The target is a UspA domain-containing protein from Annelida, and the binder is a nanobody; both are numbered sequentially along the chains shown.

Target: MKKVLIPIDWSDNAERAFDWYVYHLHRKGITVILSHFIEASKEKELREKQEKLQELQEVYENRLLQLKIEYLWLTGHGGSPGEFIVKTAHAEQVDMIIMGARGLCKIKKTILGSVSDYVIQKAKQPVLICKKS

Starting nanobody: QVQLQESGGGLVQAGGSLRLSCAVSGSGYIPPAVDWYRQAPGKQRELVASLSNDGITNYADSVKGRFTITRDNAKNTVYLQMNSLKPEDTAVYYCHAEFTFDDDPDFTVSYWGQGTQVTVSS

Computed backbone of the complex, before any changes:
Amino acid sequence: MKKVLIPIDWSDNAERAFDWYVYHLHRKGITVILSHFIEASKEKELREKQEKLQELQEVYENRLLQLKIEYLWLTGHGGSPGEFIVKTAHAEQVDMIIMGARGLCKIKKTILGSVSDYVIQKAKQPVLICKKS
Amino acid sequence: QVQLQESGGGLVQAGGSLRLSCAVSGSGYIPPAVDWYRQAPGKQRELVASLSNDGITNYADSVKGRFTITRDNAKNTVYLQMNSLKPEDTAVYYCHAEFTFDDDPDFTVSYWGQGTQVTVSS
Repeated sequence: MKKVLIPIDWSDNAERAFDWYVYHLHRKGITVILSHFIEASKEKELREKQEKLQELQEVYENRLLQLKIEYLWLTGHGGSPGEFIVKTAHAEQVDMIIMGARGLCKIKKTILGSVSDYVIQKAKQPVLICKKS
Repeated sequence: QVQLQESGGGLVQAGGSLRLSCAVSGSGYIPPAVDWYRQAPGKQRELVASLSNDGITNYADSVKGRFTITRDNAKNTVYLQMNSLKPEDTAVYYCHAEFTFDDDPDFTVSYWGQGTQVTVSS
């Protein structure tokens, strides 16, 4: 296993998935691809959200740097968050996708959430879903 | 897969010059727009210079006339030439490359460098 994709946002579910990966799966030589989908309908909103991503990026990057984990930071917009995850997983040739059950979009219900359901159905890579325990 | 590497930062005296480099490439994408951002300690990240994929440049007012963004297509490298540096220019500088998938233009993906430190001493 050389690359893992971990979609993140400000949710506890995303942080739990990241923490679980770091504690249980990470090994020297694995590159972590952190990704964030920007939900914006207008260019001005997109620019404002891009500027505010520094806080999210700093939190996760600082943890990866302290742990000496190699990483790549990417963001995206256009389409949907599930499609973005699947397309970036393919383009970066990741070995696994690691995500929380919910909190990667504004869908509020079900055990898995609509984004994780889409990724499980469409991704060709193994998908690990971290549940609340 | 995208490759992105920043370089060229360092310590320089006020009035001096530095040239930052962002080597960026990716197959399966339309060629990128490339921007430089900077973030001083405790401040919000700000756009410094942008270069569109068709060659249009823009600059923050605070750097106009002092900074120049250029592209060398043969090397897949974008440069930020920084002249007449001031202590206020001290920051971590980030390369930001914005790609569109060549088989699905509905999606835009942005890659961020890890940053290069620029320190301007007075």

All structures and all effects on binding described here were computed by prediction models; none was measured in a laboratory.

### Round 1: F101G/F107P

The paired CDR3 mutations F101G/F107P were computed to be strongly unfavorable, so the starting design remained the baseline. In that design, binder Phe101 lay against target Lys87 and Ala91, while binder Phe107 touched Gly78, Gly79, Glu83, Phe84 and Lys87. The model could not place the variant dependably, so its new contacts are unknown. One likely factor is that glycine has no side chain with which to replace Phe101's contacts, but the pair was tested together and the blame cannot be divided.

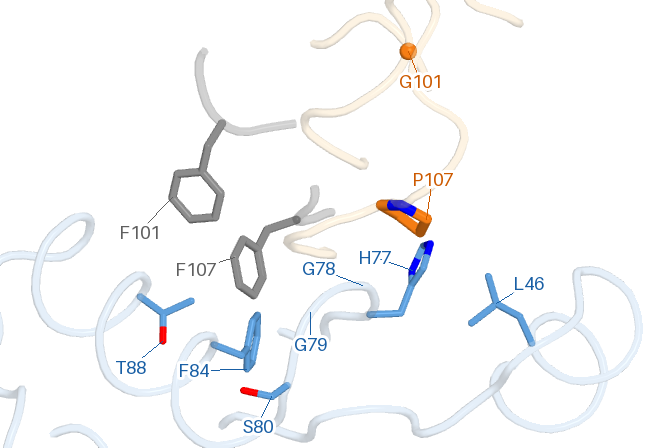
F101G/F107P laid onto the earlier design's pose, with the old side chains gray, the new ones orange and target residues blue, including Gly78, Gly79 and Phe84. Only one of the repeated predictions is pictured each time, with dashes for its possible hydrogen bonds; only those that persist from model to model count as bonds in the text.

### Round 2: D103S/D104E/F107E

Three CDR3 mutations, D103S/D104E/F107E, made the nanobody much less likely to bind, by the model, and the baseline stood. Asp103 and Asp104 of the binder had both formed salt bridges with target Lys87, and Phe107 had covered the neighboring surface from Gly78 to Lys87. No reliable placement emerged for the variant. Glu107 would bring a negative charge toward target Glu83, which may have caused repulsion, though the separate effects of the three changes remain unknown.

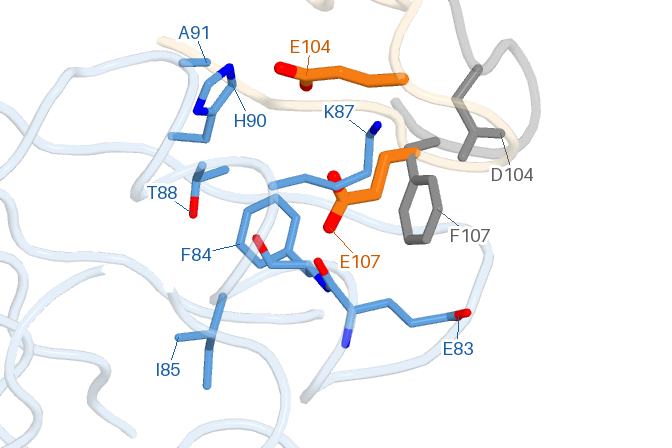
D104E and F107E laid onto the earlier design's pose, near target Glu83, Phe84 and Lys87.

### Round 3: Y29V/Y111W

Y29V in CDR1 and Y111W in CDR3 were jointly computed to be unfavorable, and neither was carried forward. Tyr29 had made only marginal contact with target Ala91 and Glu92, and Val29 made none that lasted. Tyr111 had rested on Leu72, Leu74 and Glu92 and hydrogen-bonded to Glu92. Trp111 kept the contacts with Leu74 and Glu92 but lost Leu72 and the hydrogen bond, while neighboring Trp112 gained a hydrogen bond to Thr75. Tryptophan lacks tyrosine's hydroxyl, which may have contributed to the predicted loss.

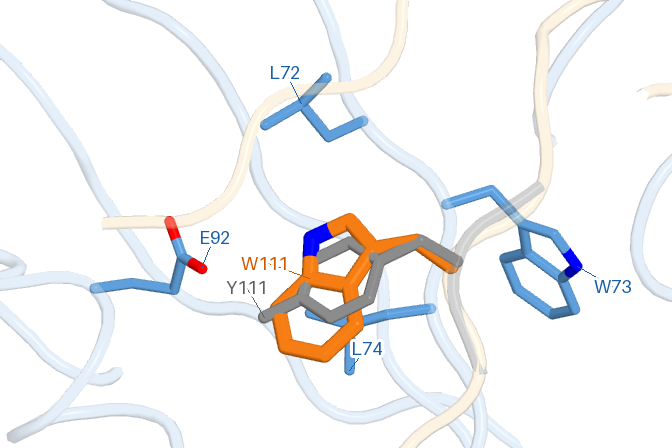
Y111W beside target Leu72, Trp73, Leu74 and Glu92.

### Round 4: F101I

By the model, the single CDR3 mutation F101I left the nanobody less likely to bind, and the baseline was kept. Phe101 had touched target Lys87 and Ala91; Ile101 kept Lys87, exchanged Ala91 for Phe84, and was accompanied by wider shifts. Framework residues Tyr37 and Leu47 gained contacts with Glu51 and Arg47, but Gln1 and Val2 lost theirs with Glu92, and Asp104 no longer lay against Lys87. Isoleucine is smaller than phenylalanine and not aromatic, so it was probably a poorer cover for this surface.

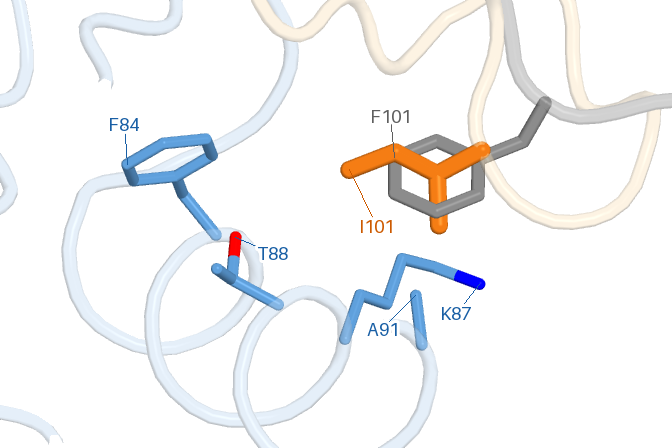
F101I near target Phe84, Lys87, Thr88 and Ala91.

### Round 5: Y29H/D106N/T108L

The combination of Y29H in CDR1 with D106N and T108L in CDR3 was computed to be strongly unfavorable, leaving the baseline unchanged. Tyr29 and Asp106 had been peripheral, the first near target Ala91 and Glu92, the second near His77, Gly78 and Gly79. Thr108 mattered more visibly: its backbone paired with the backbone of His77, and the residue also rested against His77. Because the variant could not be placed with confidence, the contacts do not show which mutation did the damage.

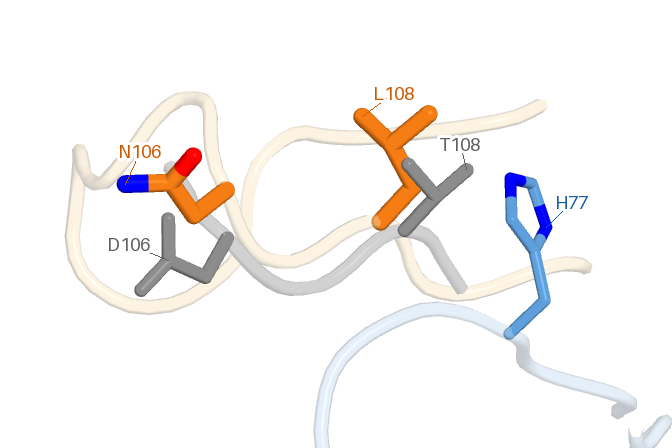
D106N and T108L laid onto the earlier design's pose, beside target His77.

### Round 6: F107I

F107I, a lone CDR3 mutation, was computed to be favorable and became the new baseline. Phe107 had spread over target Gly78, Gly79, Glu83, Phe84 and Lys87, whereas Ile107 kept only Glu83 and Lys87. Nearby, Asp104 lost its salt bridge with Lys87 and ended up close to Glu83, which carries the same charge. Fewer contacts and a better prediction do not obviously agree. A tentative inference is that this spot suits a side chain that is hydrophobic but more compact than phenylalanine.

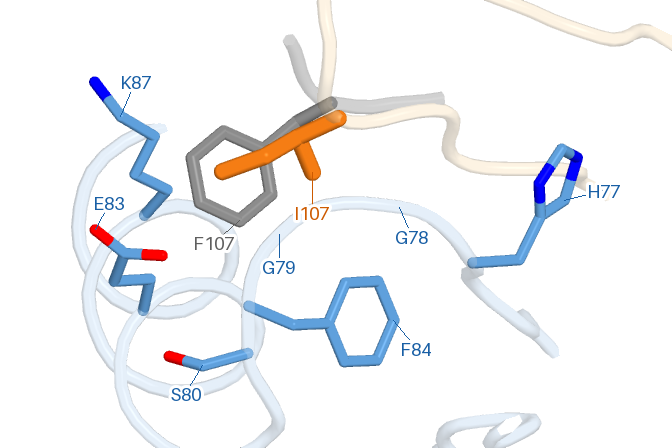
F107I near target Gly78, Gly79, Glu83, Phe84 and Lys87.

### Round 7: I107Y/S110H

Adding I107Y/S110H, both in CDR3, made binding much less likely, by the model, so Ile107 and Ser110 were retained. On paper the variant gained contacts. Tyr107 reached Phe37, Gly78, Gly79, Glu83, Phe84 and Lys87, and its side chain hydrogen-bonded to Glu83 and to the backbone of Ser80. His110 kept the backbone pairing with Thr75 and added a hydrogen bond to His77. Asp104 also regained its salt bridge with Lys87, while Arg45 stopped touching Gln54. These contacts do not explain the poor result.

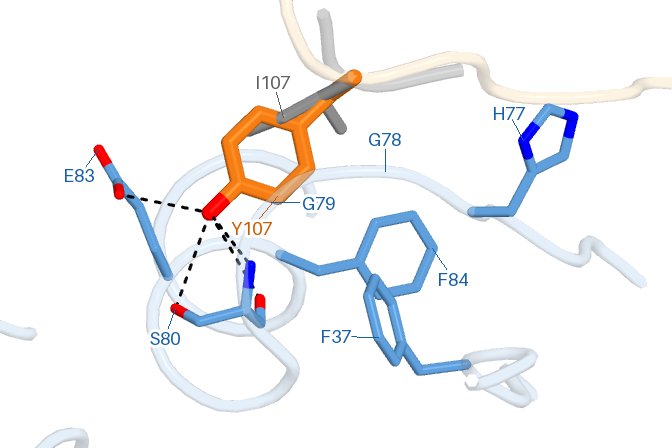
I107Y near target Phe37, Gly78, Gly79, Ser80, Glu83 and Phe84.

### Round 8: F101S/Y111G

Together, the CDR3 mutations F101S/Y111G were computed to be strongly unfavorable, and the baseline did not move. Phe101 had been resting on target Lys87, and Tyr111 had covered Leu74 and Glu92 while hydrogen-bonding to Glu92. The variant yielded no trustworthy placement. Both mutations replace a large aromatic side chain with a very small one, so lost surface contact is a reasonable inference, although neither change was tested alone.

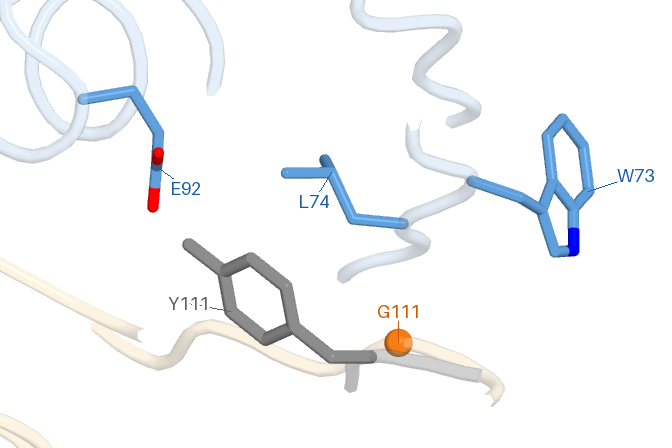
Y111G laid onto the earlier design's pose, near target Trp73, Leu74 and Glu92.

### Round 9: P32L/E98D/T108G

P32L in CDR1, combined with E98D and T108G in CDR3, was computed to be favorable, and all three mutations entered the baseline. Position 32 had no lasting target contact before or after, and residue 98 lost a marginal one with His77. Gly108 kept the backbone pairing with His77 but not the side-chain contact. Elsewhere, Tyr29 gained contact and a hydrogen bond with Glu92, and Phe101 reached Phe84, while Tyr111 let go of Glu92 and Arg45 of Gln54. Position 108 may need little beyond its backbone, but the gain belongs to the trio.

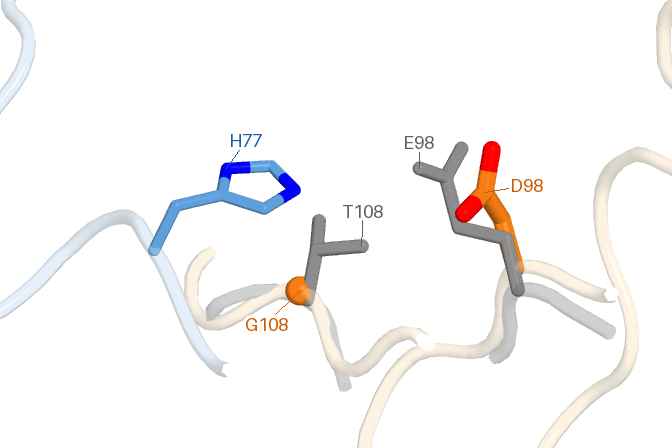
E98D and T108G beside target His77.

### Round 10: D103W

The CDR3 mutation D103W was computed to be unfavorable, so Asp103 stayed in the baseline. Asp103 had formed a salt bridge with target Lys87; Trp103 instead lay against Lys87 and His90. Asp104 took up a salt bridge with Lys87, Arg45 touched Gln54 again, and Tyr111 recovered its hydrogen bond to Glu92, but Phe101 lost Phe84. Neutral tryptophan cannot replace the charge pairing of Asp103, which may be part of the reason. Given Asp104's compensation, it is not a full explanation.

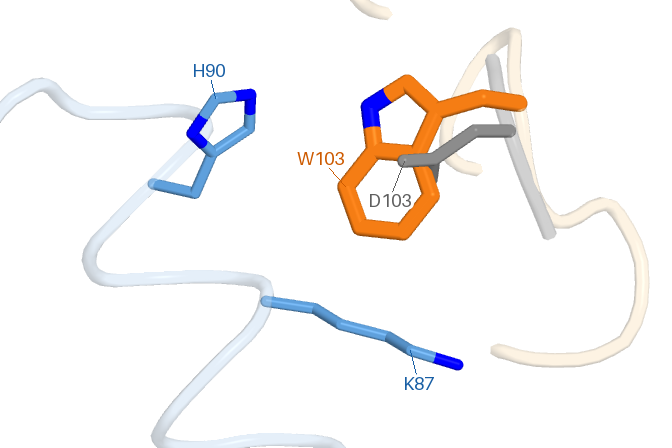
D103W near target Lys87 and His90.

### Round 11: D98I/D106S/G108W

The CDR3 trio D98I/D106S/G108W was computed to be neutral, about as likely to bind as the baseline, and was not carried forward. Residue 98 had no lasting contact either way, and residue 106 stayed at the margin of His77, Gly78 and Gly79. Trp108 preserved the backbone pairing with His77, yet its large side chain added no lasting contact of its own. That fits the idea that the backbone does most of the work at position 108, though three mutations could have offset one another.

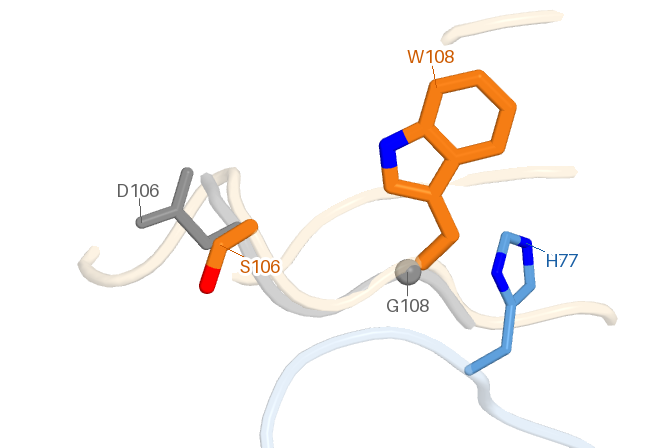
D106S and G108W beside target His77.

### Round 12: T100A/D106S

Two CDR3 mutations, T100A/D106S, made the nanobody more likely to bind, by the model, and both joined the baseline. Neither acted through an evident new contact: residue 100 touched nothing on the target, and residue 106 stayed marginal near His77, Gly78 and Gly79. The changes appeared elsewhere. Asp98 gained contact and a hydrogen bond with His77, and Tyr111 regained its hydrogen bond to Glu92. In exchange, Gln1 lost its backbone pairing with Ala91, and Val2 and Tyr29 lost hydrogen bonds to Glu92. Any benefit was probably indirect, and it cannot be assigned to one mutation.

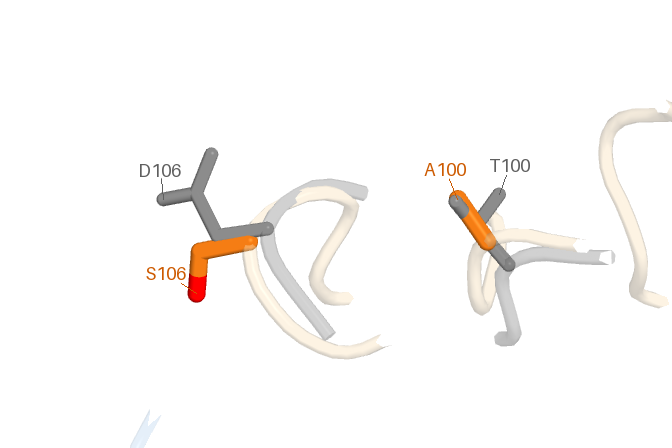
T100A and D106S, with no target residue close enough to be drawn.

### Round 13: I107D

I107D, tested alone in CDR3, was computed to be strongly unfavorable, and Ile107 remained in the baseline. Ile107 had covered target Glu83, Phe84 and Lys87. The side chain of Asp107 instead hydrogen-bonded to the backbone of Gly79 and formed a salt bridge with Lys87, but it also sat near Glu83. Asp103 lost its own salt bridge with Lys87, and Val109 lost Leu74, while Gln39 and Arg45 gained framework contacts. Repulsion between Asp107 and Glu83 probably contributed.

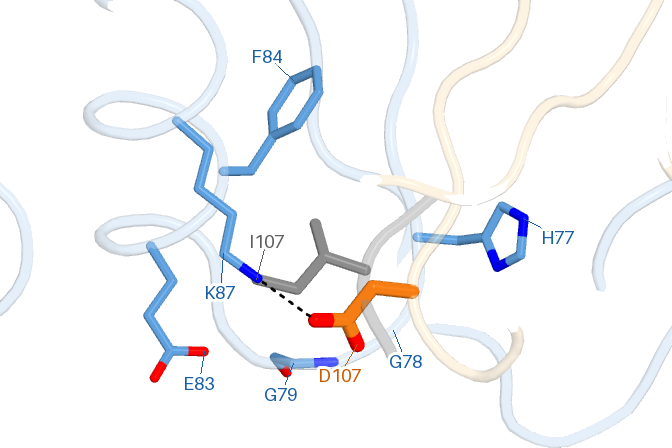
I107D near target Gly78, Gly79, Glu83, Phe84 and Lys87.

### Round 14: G108H

By the model, the CDR3 mutation G108H made binding less likely, and Gly108 was kept. His108 preserved the backbone pairing with target His77 and added side-chain contact and a hydrogen bond to the same residue. Asp98, however, lost both its contact and its hydrogen bond with His77, and Phe101 came away from Ala91. Gln1, Gln39 and Arg45 made compensating framework contacts. The larger side chain may have displaced Asp98 from His77.

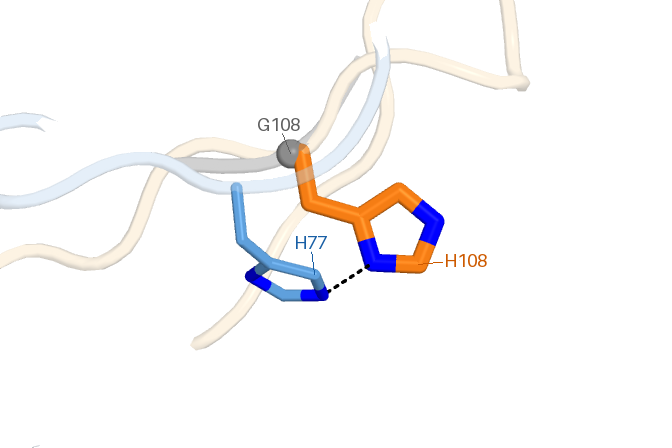
G108H beside target His77.

### Round 15: S110H

Tested by itself, the CDR3 mutation S110H was computed to be unfavorable, so the baseline kept Ser110. The backbone pairing with target Thr75 survived, and His110 added contact and a hydrogen bond to His77. Gln1 and Val2 also regained bonds near the edge of the site. Against this, Asp98 no longer rested on His77, Tyr111 lost its hydrogen bond to Glu92, and the Arg45 backbone lost its bond to Gln54. Histidine is much bulkier than serine, which may have disturbed these neighbors.

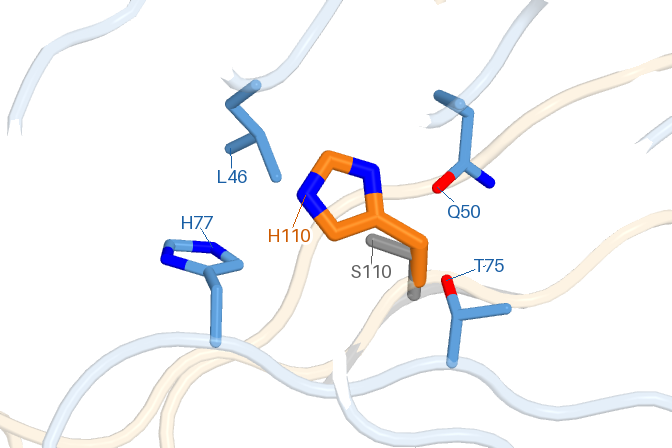
S110H near target Leu46, Gln50, Thr75 and His77.

### Round 16: N58K/D102E

N58K in CDR2 and D102E in CDR3 were together computed to be unfavorable, and the baseline was unchanged. Neither position had a lasting target contact before or after mutation. Framework residues even gained some: Gln39 hydrogen-bonded to Glu58, and Arg45 engaged Gln54 and Gln57. The contacts therefore give no reason for the decline.

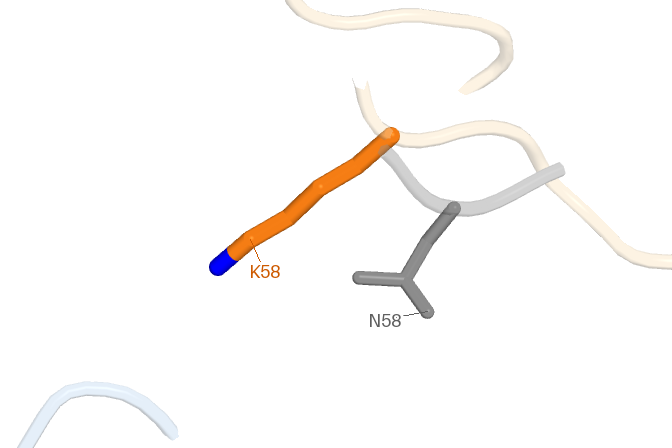
N58K, with no target residue close enough to be drawn.

### Round 17: I56R/N58K/D102E

I56R/N58K in CDR2, with D102E in CDR3, made the nanobody less likely to bind, by the model, and none was adopted. Arg56 and Glu102 found no lasting target contact, while Lys58 came near target Arg47, which is also positively charged. Arg45 and Trp112 gained contacts, but Asp98 no longer rested on His77. Repulsion at Arg47 may have contributed. It cannot be the whole story, since the previous pair declined without it.

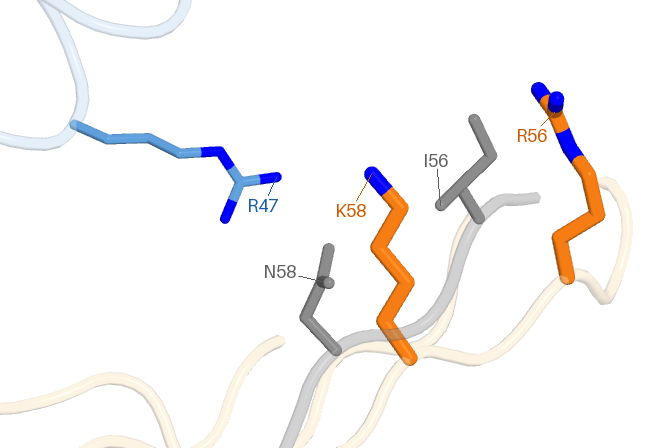
I56R and N58K near target Arg47.

### The resulting design

The overall best was the baseline set in round 12, carrying P32L/E98D/T100A/D106S/F107I/T108G. It was computed to be far more favorable than the starting design, with a confidently predicted interface.

Final nanobody: QVQLQESGGGLVQAGGSLRLSCAVSGSGYIPLAVDWYRQAPGKQRELVASLSNDGITNYADSVKGRFTITRDNAKNTVYLQMNSLKPEDTAVYYCHADFAFDDDPSIGVSYWGQGTQVTVSS

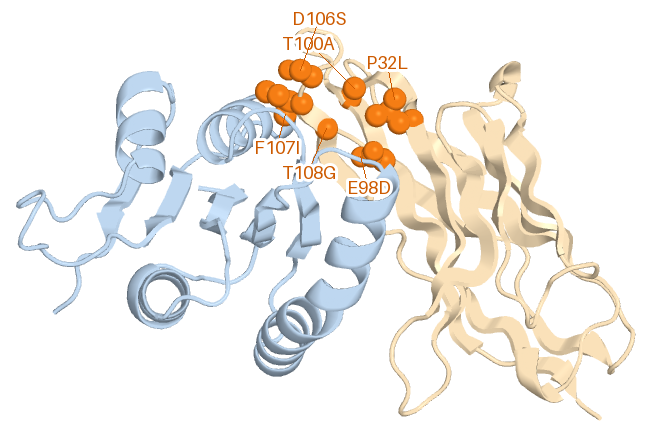
The whole final complex, with the target pale blue, the nanobody pale orange and the side chains that differ from the start shown as orange spheres.

### What this target wants from a binder

The predicted interface is carried mainly by CDR3. At position 101, the predictions favor phenylalanine, which covers Lys87 and Ala91: isoleucine alone was worse, and glycine and serine failed within pairs. At 107, they favor compact, hydrophobic isoleucine beside Glu83, Phe84 and Lys87. Aspartate there was strongly unfavorable on its own; glutamate, proline and tyrosine also fared badly, but only in combinations.

Near Lys87, the predictions favor keeping Asp103, whose negative charge suits the lysine. Asp104 is less clear, because it sits near Glu83 in the final model and was changed only once, within a failed trio. Tyr111 is best retained for its contacts with Leu74 and Glu92, although its replacements were never tested alone.

Positions 108 and 110 pair through their backbones with His77 and Thr75. Small residues, glycine and serine, are favored there; histidine was unfavorable at each, despite adding contacts. Asp98 can then engage His77, though the benefit of E98D was never isolated.

The predictions advise against adding negative charge beside Glu83 or positive charge beside Arg47, where the binder's Asp35 already forms a salt bridge. They also caution against counting contacts as proof of improvement, since several contact-rich variants were predicted to bind less well.